# Mutating an antibody Fv against a DUF424 protein

The starting design is an antibody Fv that sits on a mostly helical face of a DUF424 domain-containing protein from Nitrososphaerota. All structures and binding effects here come from computation, not experiment.

Target: MLFSTKVISASGNLMLNICDPELVDKTLHDGDTKIKINPNYYAERNVDEHEAKTLLTQCNSINMVGEKTVSLAIGLGIGSEKSIRRIEGVPFLIVFKM

Starting design: VH: QVQLQQSGPELVKPGASVKMSCKASGYTSKYYIIGWVKQRTGQGLEWIGEILPLLGSTYYNEKFKDKATLTADKSSNTAYMQLSSLTSEDSAVYFCARYGEGLYGTWGYWGQGTTVTVSS VL: DIELTQSPASLSASVGETVTITCRASGNIKNQLAWYQQKQGKSPQLLVYKASNLADGVPSRFSGSGSGTQYSLKINSLQPEDFGSYYCQHVYSSPTYTFGGGTKLEIK

Here is the predicted structure of the unmutated complex.
């Protein structure tokens, strides 16, 4: 099982962008707003589930797209099911660790 | 509150297999992971592996990959662990655990344990 | 793989005393450390997550601290119900879920 990822390091903080690989480059509509799952933000490297768990636990902030990705994070206690936003049925979840 | 109820104690012979269960009750998200931990009498805690039933994925500690098999029944919120080719080294209490919501990879809920005794 | 060294292995103290248990990691785990209490014959129970956050329902006499590779659990004003075993666990890297060797706390 693969996940599409990009890790961005700034000022000693790690930001993880992670999504289901099949969603990369798709454009979704939230009313009049277009949301593109941009490969430049999400598709630096594909990782297996084992490494995805490691990235989810290590990174300070996490941007997630897709059912597989949010399922893994919520199962680990990272984020809440109640915070999922669905756009055209695709789940989005953002977590800032405090 | 999520509660984890494990199956009762097992007395088994060397070379046999045993299958134990861990049933979740209370408020339960479909996005759960169940982990399993071994504790021999008077010893510490040893992670065996975990299962994410929604994705059908398992991950094992290398030490246990030939000993333990993790399965789940999503419809009943029940996870299972089977131990094979039992020896006296497998005599232990086995706990299931679940990550706590908002606890960032930390186990917040534990079952009461299943005692396995392997005797000749 | 990151190893956890927990000390002391055992500790005796009187009711009312303050004790500190330490957990040293072989590498920086960036506060991704939990503490569990296990009373005799019982399952472990979460005390602290992310090094310093008390779990719900844990008495304020418990506190966690530390950063990098050095972490501590402090118990102020020991009560009779505090005896048992204490374990640290890191959840930082894969393979995750490594436990310390434990500290047995005996009340004098």
């Amino acid at each position: 099982m693969l996940f599409s990822t990009k890790v961005i390091s700034a000022s000693g903080n790690l930001m993880l962008n992670i999504c289901d690989p099949e969603l990369v480059d798709k454009t979704l509509h939230d009313g009049d707003t277009k949301i593109k799952i941009n490969p430049n933000y999400y598709a630096e490297r594909n990782v297996d589930e084992h490494e995805a768990k490691t990235l989810l636990t290590q990174c300070n902030s996490i941007n997630m797209v897709g059912e597989k990705t949010v399922s893994l994070a919520i199962g680990l206690g990272i984020g809440s099911e109640k915070s999922i936003r669905r756009i055209e049925g695709v789940p989005f979840l953002i977590v800032f660790k405090m | 509150q999520v509660q984890l109820q494990q199956s009762g104690p097992e007395l088994v012979k060397p070379g046999a297999s045993v299958k134990m269960s861990c049933k979740a009750s209370g408020y339960t998200s479909k996005y759960y992971i169940i982990g399993w931990v071994k504790q021999r009498t008077g010893q510490g805690l040893e992670w065996i592996g975990e299962i994410l039933p929604l994705l059908g994925s398992t991950y094992y500690n290398e030490k246990f990959k030939d000993k333990a098999t993790l399965t789940a029944d999503k419809s009943s919120n029940t996870a299972y662990m089977q131990l094979s080719s039992l020896t006296s080294e497998d005599s232990a209490v086995y706990f299931c655990a679940r990550y706590g919501e908002g606890l960032y990879g930390t186990w917040g809920y534990w079952g009461q344990g299943t005692t396995v005794t392997v005797s000749s | 793989d990151i190893e956890l060294t927990q000390s002391p292995a055992s500790l005796s103290a009187s009711v009312g005393e303050t004790v500190t248990i330490t957990c040293r990691a072989s590498g920086n785990i960036k506060n991704q450390l939990a503490w569990y209490q296990q009373k005799q014959g019982k399952s472990p129970q979460l005390l602290v997550y992310k090094a310093s956050n008390l779990a719900d329902g844990v008495p304020s006499r418990f506190s966690g601290s530390g950063s990098g590779t050095q972490y501590s659990l402090k118990i102020n004003s020991l009560q009779p119900e505090d005896f048992g075993s204490y374990y640290c666990q890191h959840v930082y890297s894969s393979p995750t879920y490594t436990f310390g060797g434990g500290t047995k706390l005996e009340i004098k």

Numbering is sequential along each chain. Binder residues carry VH or VL, and unprefixed residues belong to the target.

VH Y31 lies against S71, I74, E81 and I84 and hydrogen-bonds to E67 and R86. VH I33 and VH Y99 cover G75 and L76, while the CDR-H3 backbone bonds to that of L76 and G77. VH E50 forms a salt bridge with K53, and CDR-L3 meets H50, T54 and Q58.

Each design is made from and compared with the reference, the best so far, initially the starting design.

## Design 1

Q: What does VH S29T + VH L55A do?

A: Predicted binding is reduced. VH T29 keeps the serine's hydrogen bond to E81, but VH A55 gives up the leucine's contacts with M1, K68 and S71. Lost packing is a plausible cause, though neither mutation is tested alone.

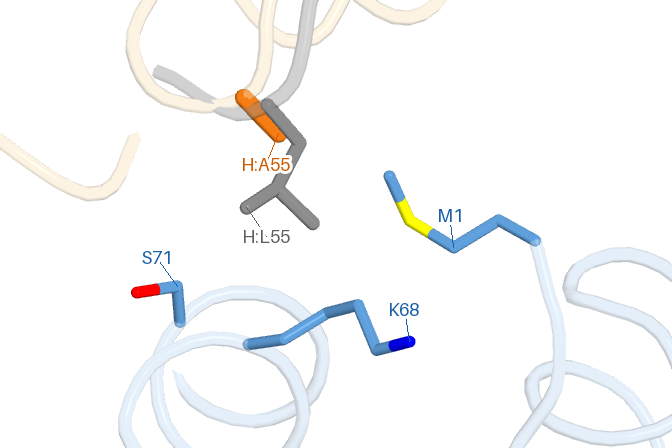
VH L55A beside target M1, K68 and S71, with the old side chain gray, the new one orange and target residues blue. Only one of the repeated predictions is pictured each time, with dashes for its possible hydrogen bonds; the description keeps to bonds found in a majority of the models.

## Design 2

Q: How does VH E101G fare?

A: It is computed to be strongly unfavorable. The glutamate only grazes G77, and the mutant cannot be placed reliably, so contacts offer little explanation. Glycine may make CDR-H3 too flexible.

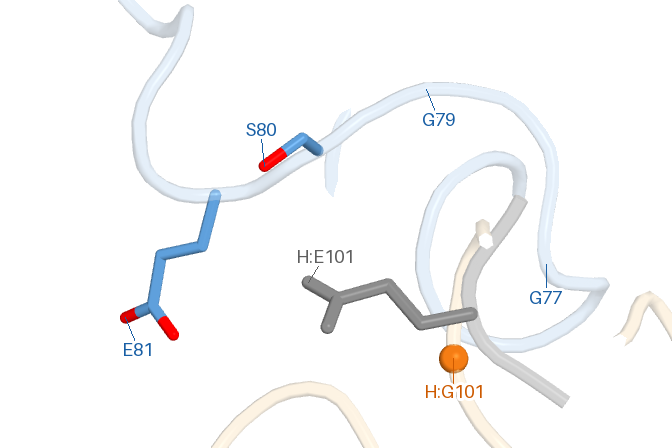
VH E101G near target G77, G79, S80 and E81.

## Design 3

Q: What follows from VH Y99K?

A: Predicted binding is much weaker. The tyrosine rests on G75 and L76, whereas the lysine's placement is uncertain. A flexible, charged chain probably covers this nonpolar patch less well than a ring.

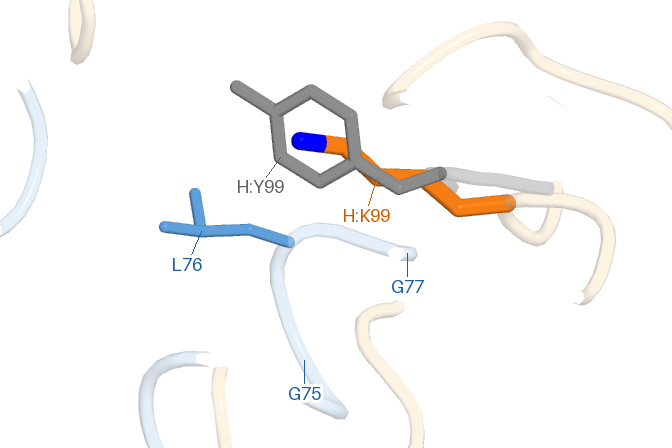
VH Y99K near target G75, L76 and G77.

## Design 4

Q: What is the effect of VH L52F?

A: It is predicted to boost binding, and it enters the reference. Leucine contacts only L72, while phenylalanine spans S71 and L72. Broader coverage of the helix seems to outweigh a cost at VH Y31, which loses its I84 contact and its hydrogen bonds to E67 and R86.

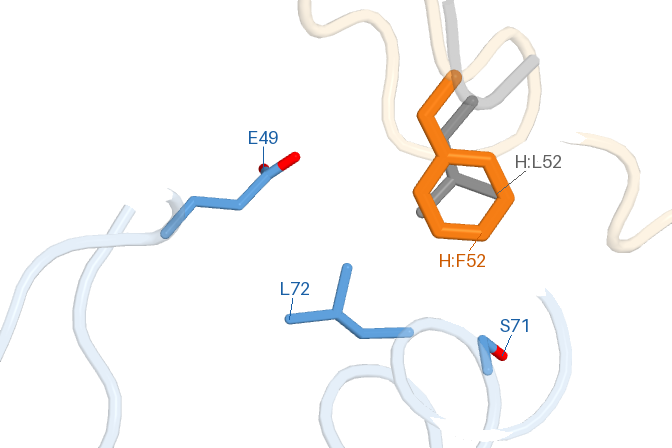
VH L52F beside target E49, S71 and L72.

## Design 5

Q: How does VH F52M compare?

A: Predicted binding is weaker. Methionine also reaches S71 and L72, and VH Y31 gains hydrogen bonds to E67, G75 and R86, so the contacts do not explain the decline. A rigid, flat ring may simply fit here better than a flexible chain.

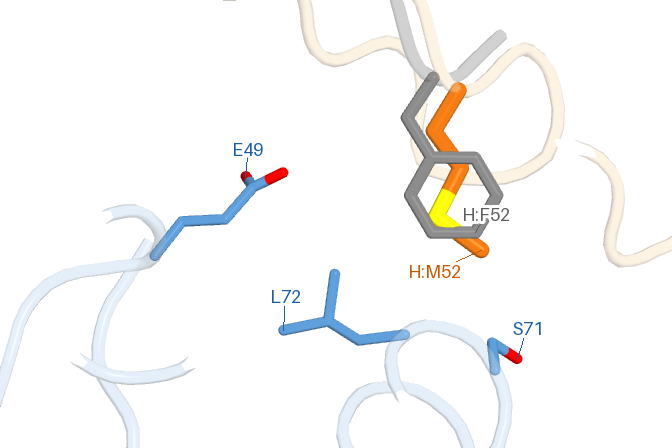
VH F52M beside target E49, S71 and L72.

## Design 6

Q: What happens with VH S57R + VH L103I?

A: The pair is predicted to diminish binding greatly. VH R57 replaces a hydrogen bond to E49 with a salt bridge and leans on M1, while VH residue 103 still only brushes G77. VL Y92 loses its backbone bond to Q58. Arginine may be too bulky despite its matching charge, but the isoleucine could also be responsible.

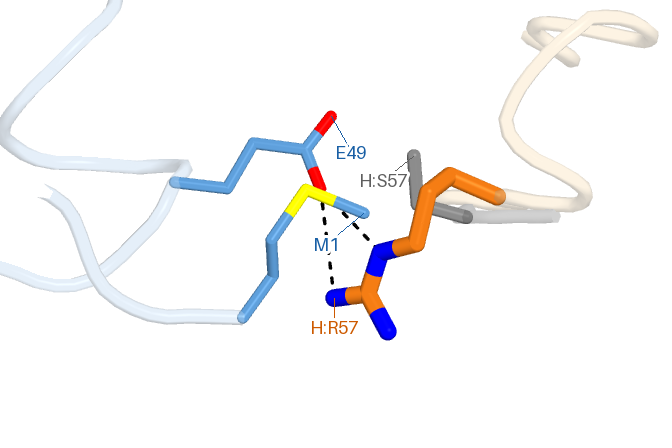
VH S57R beside target M1 and E49.

## Design 7

Q: What does VH L55D + VL K30Y do?

A: Predicted binding is sharply reduced. VH L55 lies against M1 and K68, whereas the aspartate ends up loosely near H50 and K53 as the binder shifts. VL loses hydrogen bonds to T54, T57 and Q58, and VL residue 30 has no lasting contact in either form. A charge may be unwelcome where leucine supplies nonpolar packing.

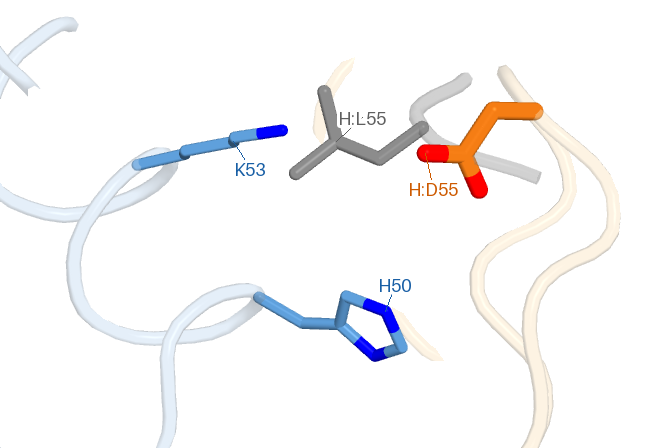
VH L55D near target H50 and K53, with the old binder laid onto the new pose.

## Design 8

Q: How does VH I33T + VL S93P turn out?

A: It is computed to be highly unfavorable. VH T33 gains a hydrogen bond to the G75 backbone but drops the isoleucine's contact with L76. VL P93 loses the serine's faint contact with T54, and its neighbors lose backbone bonds to Q58 and T54. Reduced nonpolar cover and a proline-constrained loop could both contribute.

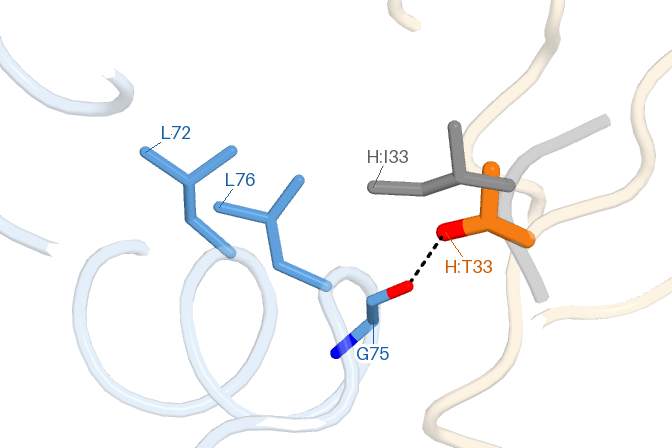
VH I33T beside target L72, G75 and L76.

## Design 9

Q: What comes of VH S57F?

A: Predicted binding is reduced. The ring contacts M1, E49 and L72 but cannot make the serine's hydrogen bond to E49. Although contacts also form elsewhere, a small hydroxyl appears to suit this acidic neighbor better.

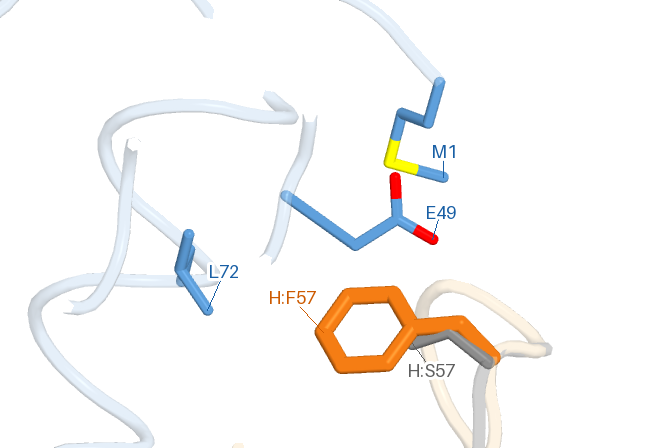
VH S57F beside target M1, E49 and L72.

## Design 10

Q: What is the result of VH L54P + VH L103I?

A: Predicted binding is far weaker. VH P54 loses a marginal contact with S71, and VH I103 skims G77 as leucine does. Such small changes leave the result unexplained, though proline or branched isoleucine might distort its loop.

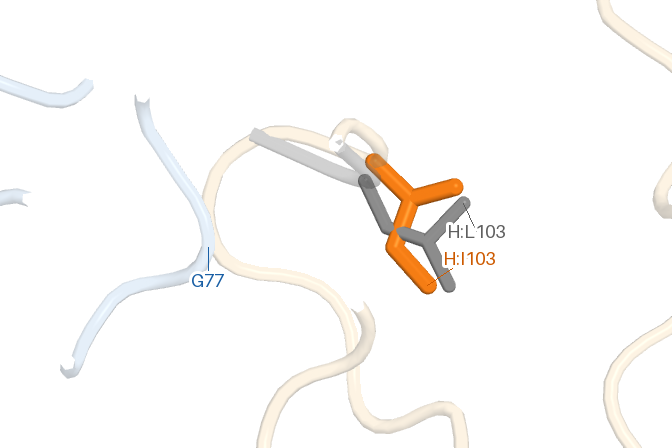
VH L103I beside target G77.

## Design 11

Q: How does VH Y31W + VL Q32S fare?

A: The pair is predicted to diminish binding. VH W31 does not sustain the tyrosine's contacts with S71, I74 and E81, and the shorter VL S32 loses the glutamine's hydrogen bond to the T57 backbone. Either loss could matter.

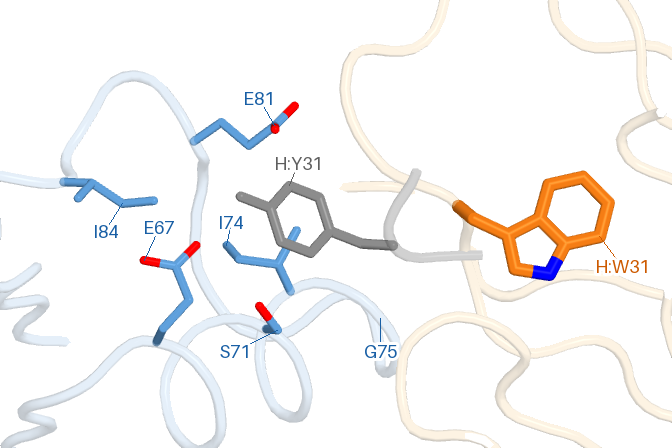
VH Y31W near target E67, S71, I74 and E81.

## Design 12

Q: What about VH Y31F + VL K30F?

A: This is computed to be unfavorable. VH F31 keeps the ring's contacts with S71, I74 and E81, and VL residue 30 again has no stable partner. VL Y92 loses its backbone bond to Q58, but the contacts give no clear cause.

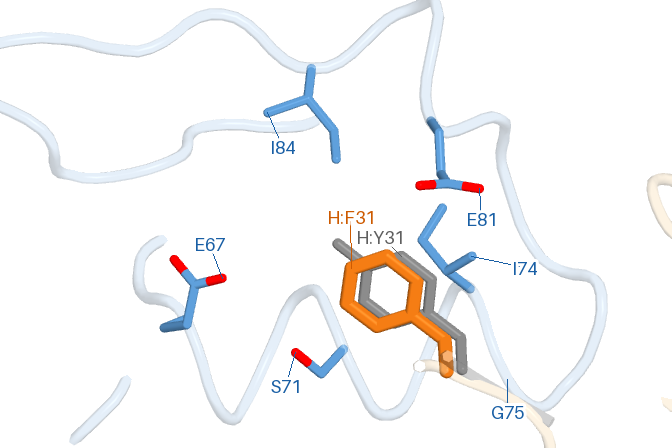
VH Y31F near target E67, S71, I74 and E81.

## Design 13

Q: What does VL Y92T do?

A: Predicted binding is essentially unchanged, and the reference stays. Threonine gives up the tyrosine's packing and backbone bond with Q58, while a hydrogen bond to T54 passes from VL S94 to VL S93. The Q58 contacts therefore seem dispensable.

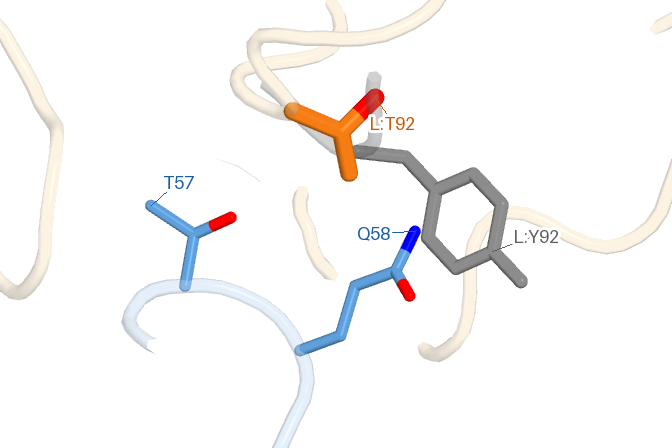
VL Y92T beside target T57 and Q58.

## Design 14

Q: What happens with VH L54H + VL Y92F?

A: Predicted binding is improved, and both mutations join VH L52F in the reference. Where leucine hardly reaches S71, VH H54 rests against it and hydrogen-bonds to E67, as VH Y31 now does again. VL F92 leaves Q58 to lie among K53, T54, T57 and L76, its backbone bonding to H50 and T54. VL K50 replaces VL Q32 in bonding to the T57 backbone. A donor for the acidic E67 and a better-enclosed nonpolar ring may both help, but their shares cannot be separated.

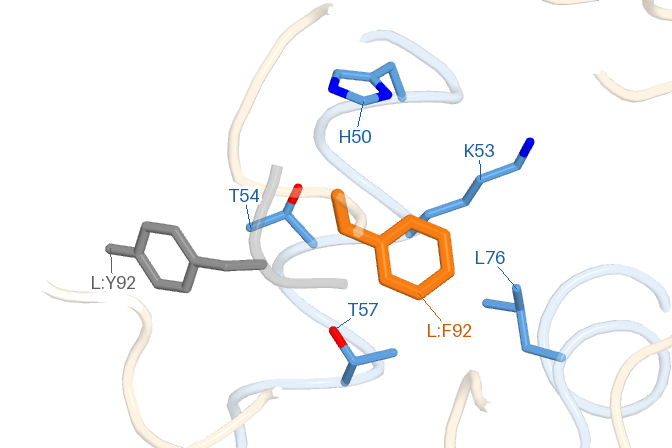
VL Y92F among target H50, K53, T54, T57 and L76, with the old binder laid onto the new pose.

## Design 15

Q: How does VH Y31W + VH S57A compare?

A: Predicted binding is greatly reduced. VH W31 keeps the tyrosine's packing and adds I84 but loses the bond to E67, while VH A57 loses the bond to E49. VL F92 also loses its K53 contact and T54 bond. Extra ring surface apparently cannot make up for the missing hydroxyls.

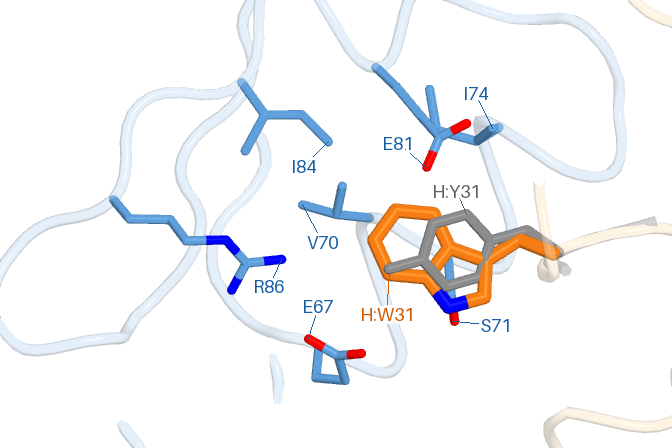
VH Y31W near target E67, S71, I74, E81 and I84.

## Design 16

Q: What is the effect of VH Y31S?

A: It is computed to be strongly unfavorable. Serine still touches S71 and I74 but loses E67 and E81, and VL F92 again slips from K53. This lone mutation suggests that the site needs tyrosine's reach, with a ring that carries the hydroxyl out to E67.

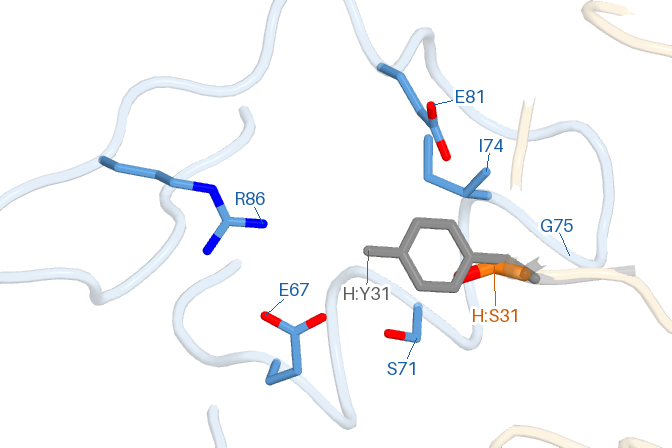
VH Y31S near target E67, S71, I74 and E81.

## Design 17

Q: What follows from VH F52L + VH L55D?

A: Predicted binding is much weaker. The binder docks differently: VH residue 52 moves from S71 and L72 to H50, and VH residue 55 trades packing against K68 for a salt bridge with K53. Both designs containing VH D55 move, hinting that its charge disfavors the original placement.

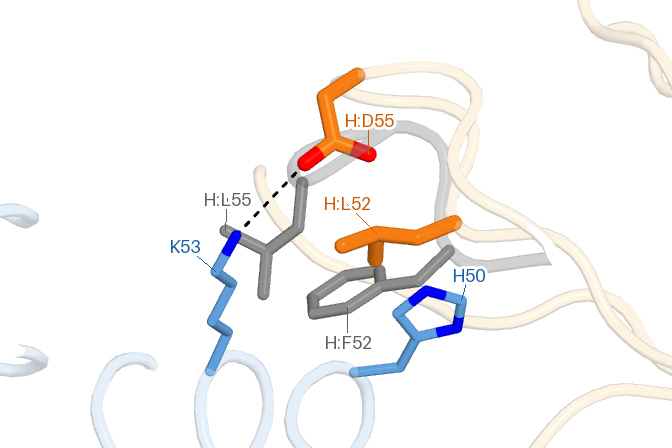
VH F52L + VH L55D near target H50 and K53, with the old binder laid onto the new pose.

## Design 18

Q: What does VH Y31A + VH Y104T do?

A: The pair is predicted to diminish binding severely. Like serine, VH A31 retains S71 and I74 but loses E67 and E81. VH T104 keeps the backbone bond to G77 while exchanging K97 for I78. Shortening VH residue 31 may be enough to explain this, leaving the threonine's role uncertain.

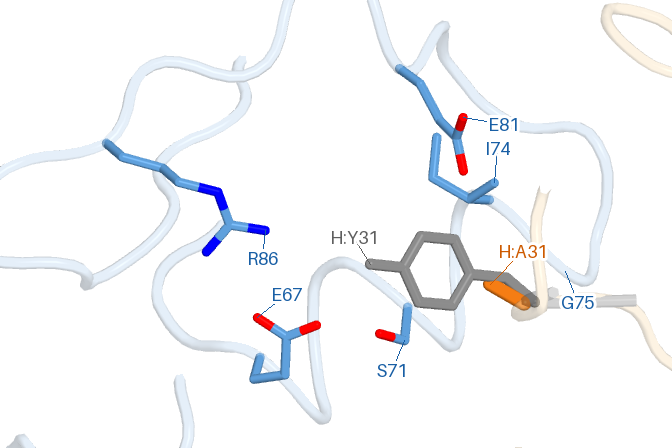
VH Y31A near target E67, S71, I74 and E81.

## The final design

Design 14 is the best overall, carrying VH L52F + VH L54H + VL Y92F. Its predicted binding is far stronger than the starting design's, and its interface is modelled with confidence.

Final design: VH: QVQLQQSGPELVKPGASVKMSCKASGYTSKYYIIGWVKQRTGQGLEWIGEIFPHLGSTYYNEKFKDKATLTADKSSNTAYMQLSSLTSEDSAVYFCARYGEGLYGTWGYWGQGTTVTVSS VL: DIELTQSPASLSASVGETVTITCRASGNIKNQLAWYQQKQGKSPQLLVYKASNLADGVPSRFSGSGSGTQYSLKINSLQPEDFGSYYCQHVFSSPTYTFGGGTKLEIK

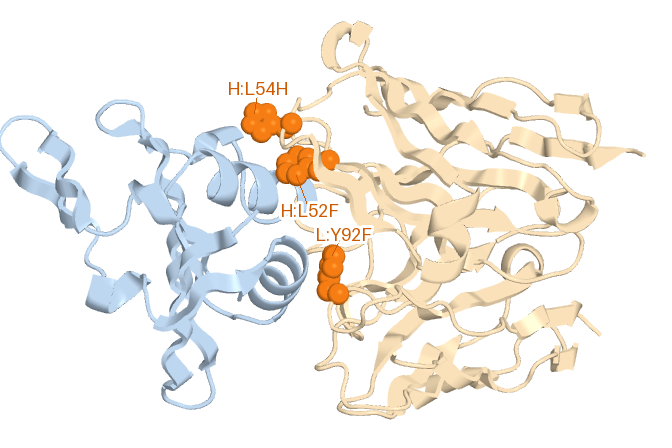
The final complex, with the target pale blue, the binder pale orange and side chains that differ from the start as orange spheres.

## What this target wants

Along the target helix from E67 to L76, the predictions favor rings: VH Y31 and VH H54 to bond with E67, VH F52 across S71 and L72, and VH Y99 over G75 and L76. Nonpolar VH I33 and VH L55 complete that surface, and the CDR-H3 backbone holds L76 and G77.

On the neighboring helix, they favor a small hydroxyl at VH S57 for E49 and a nonpolar ring at VL F92 among K53, T54 and T57. The salt bridge from VH E50 to K53 remains but is untested, and support for VH I33, VH H54, VH L55 and VL F92 comes only from paired mutations.

The predictions argue against shortening VH Y31, adding bulk at VH S57, putting aspartate at VH L55 or lysine at VH Y99, and replacing VH E101 with glycine. Both designs that add a loop proline also fare poorly. Added contacts, even salt bridges, do not by themselves bring stronger predicted binding.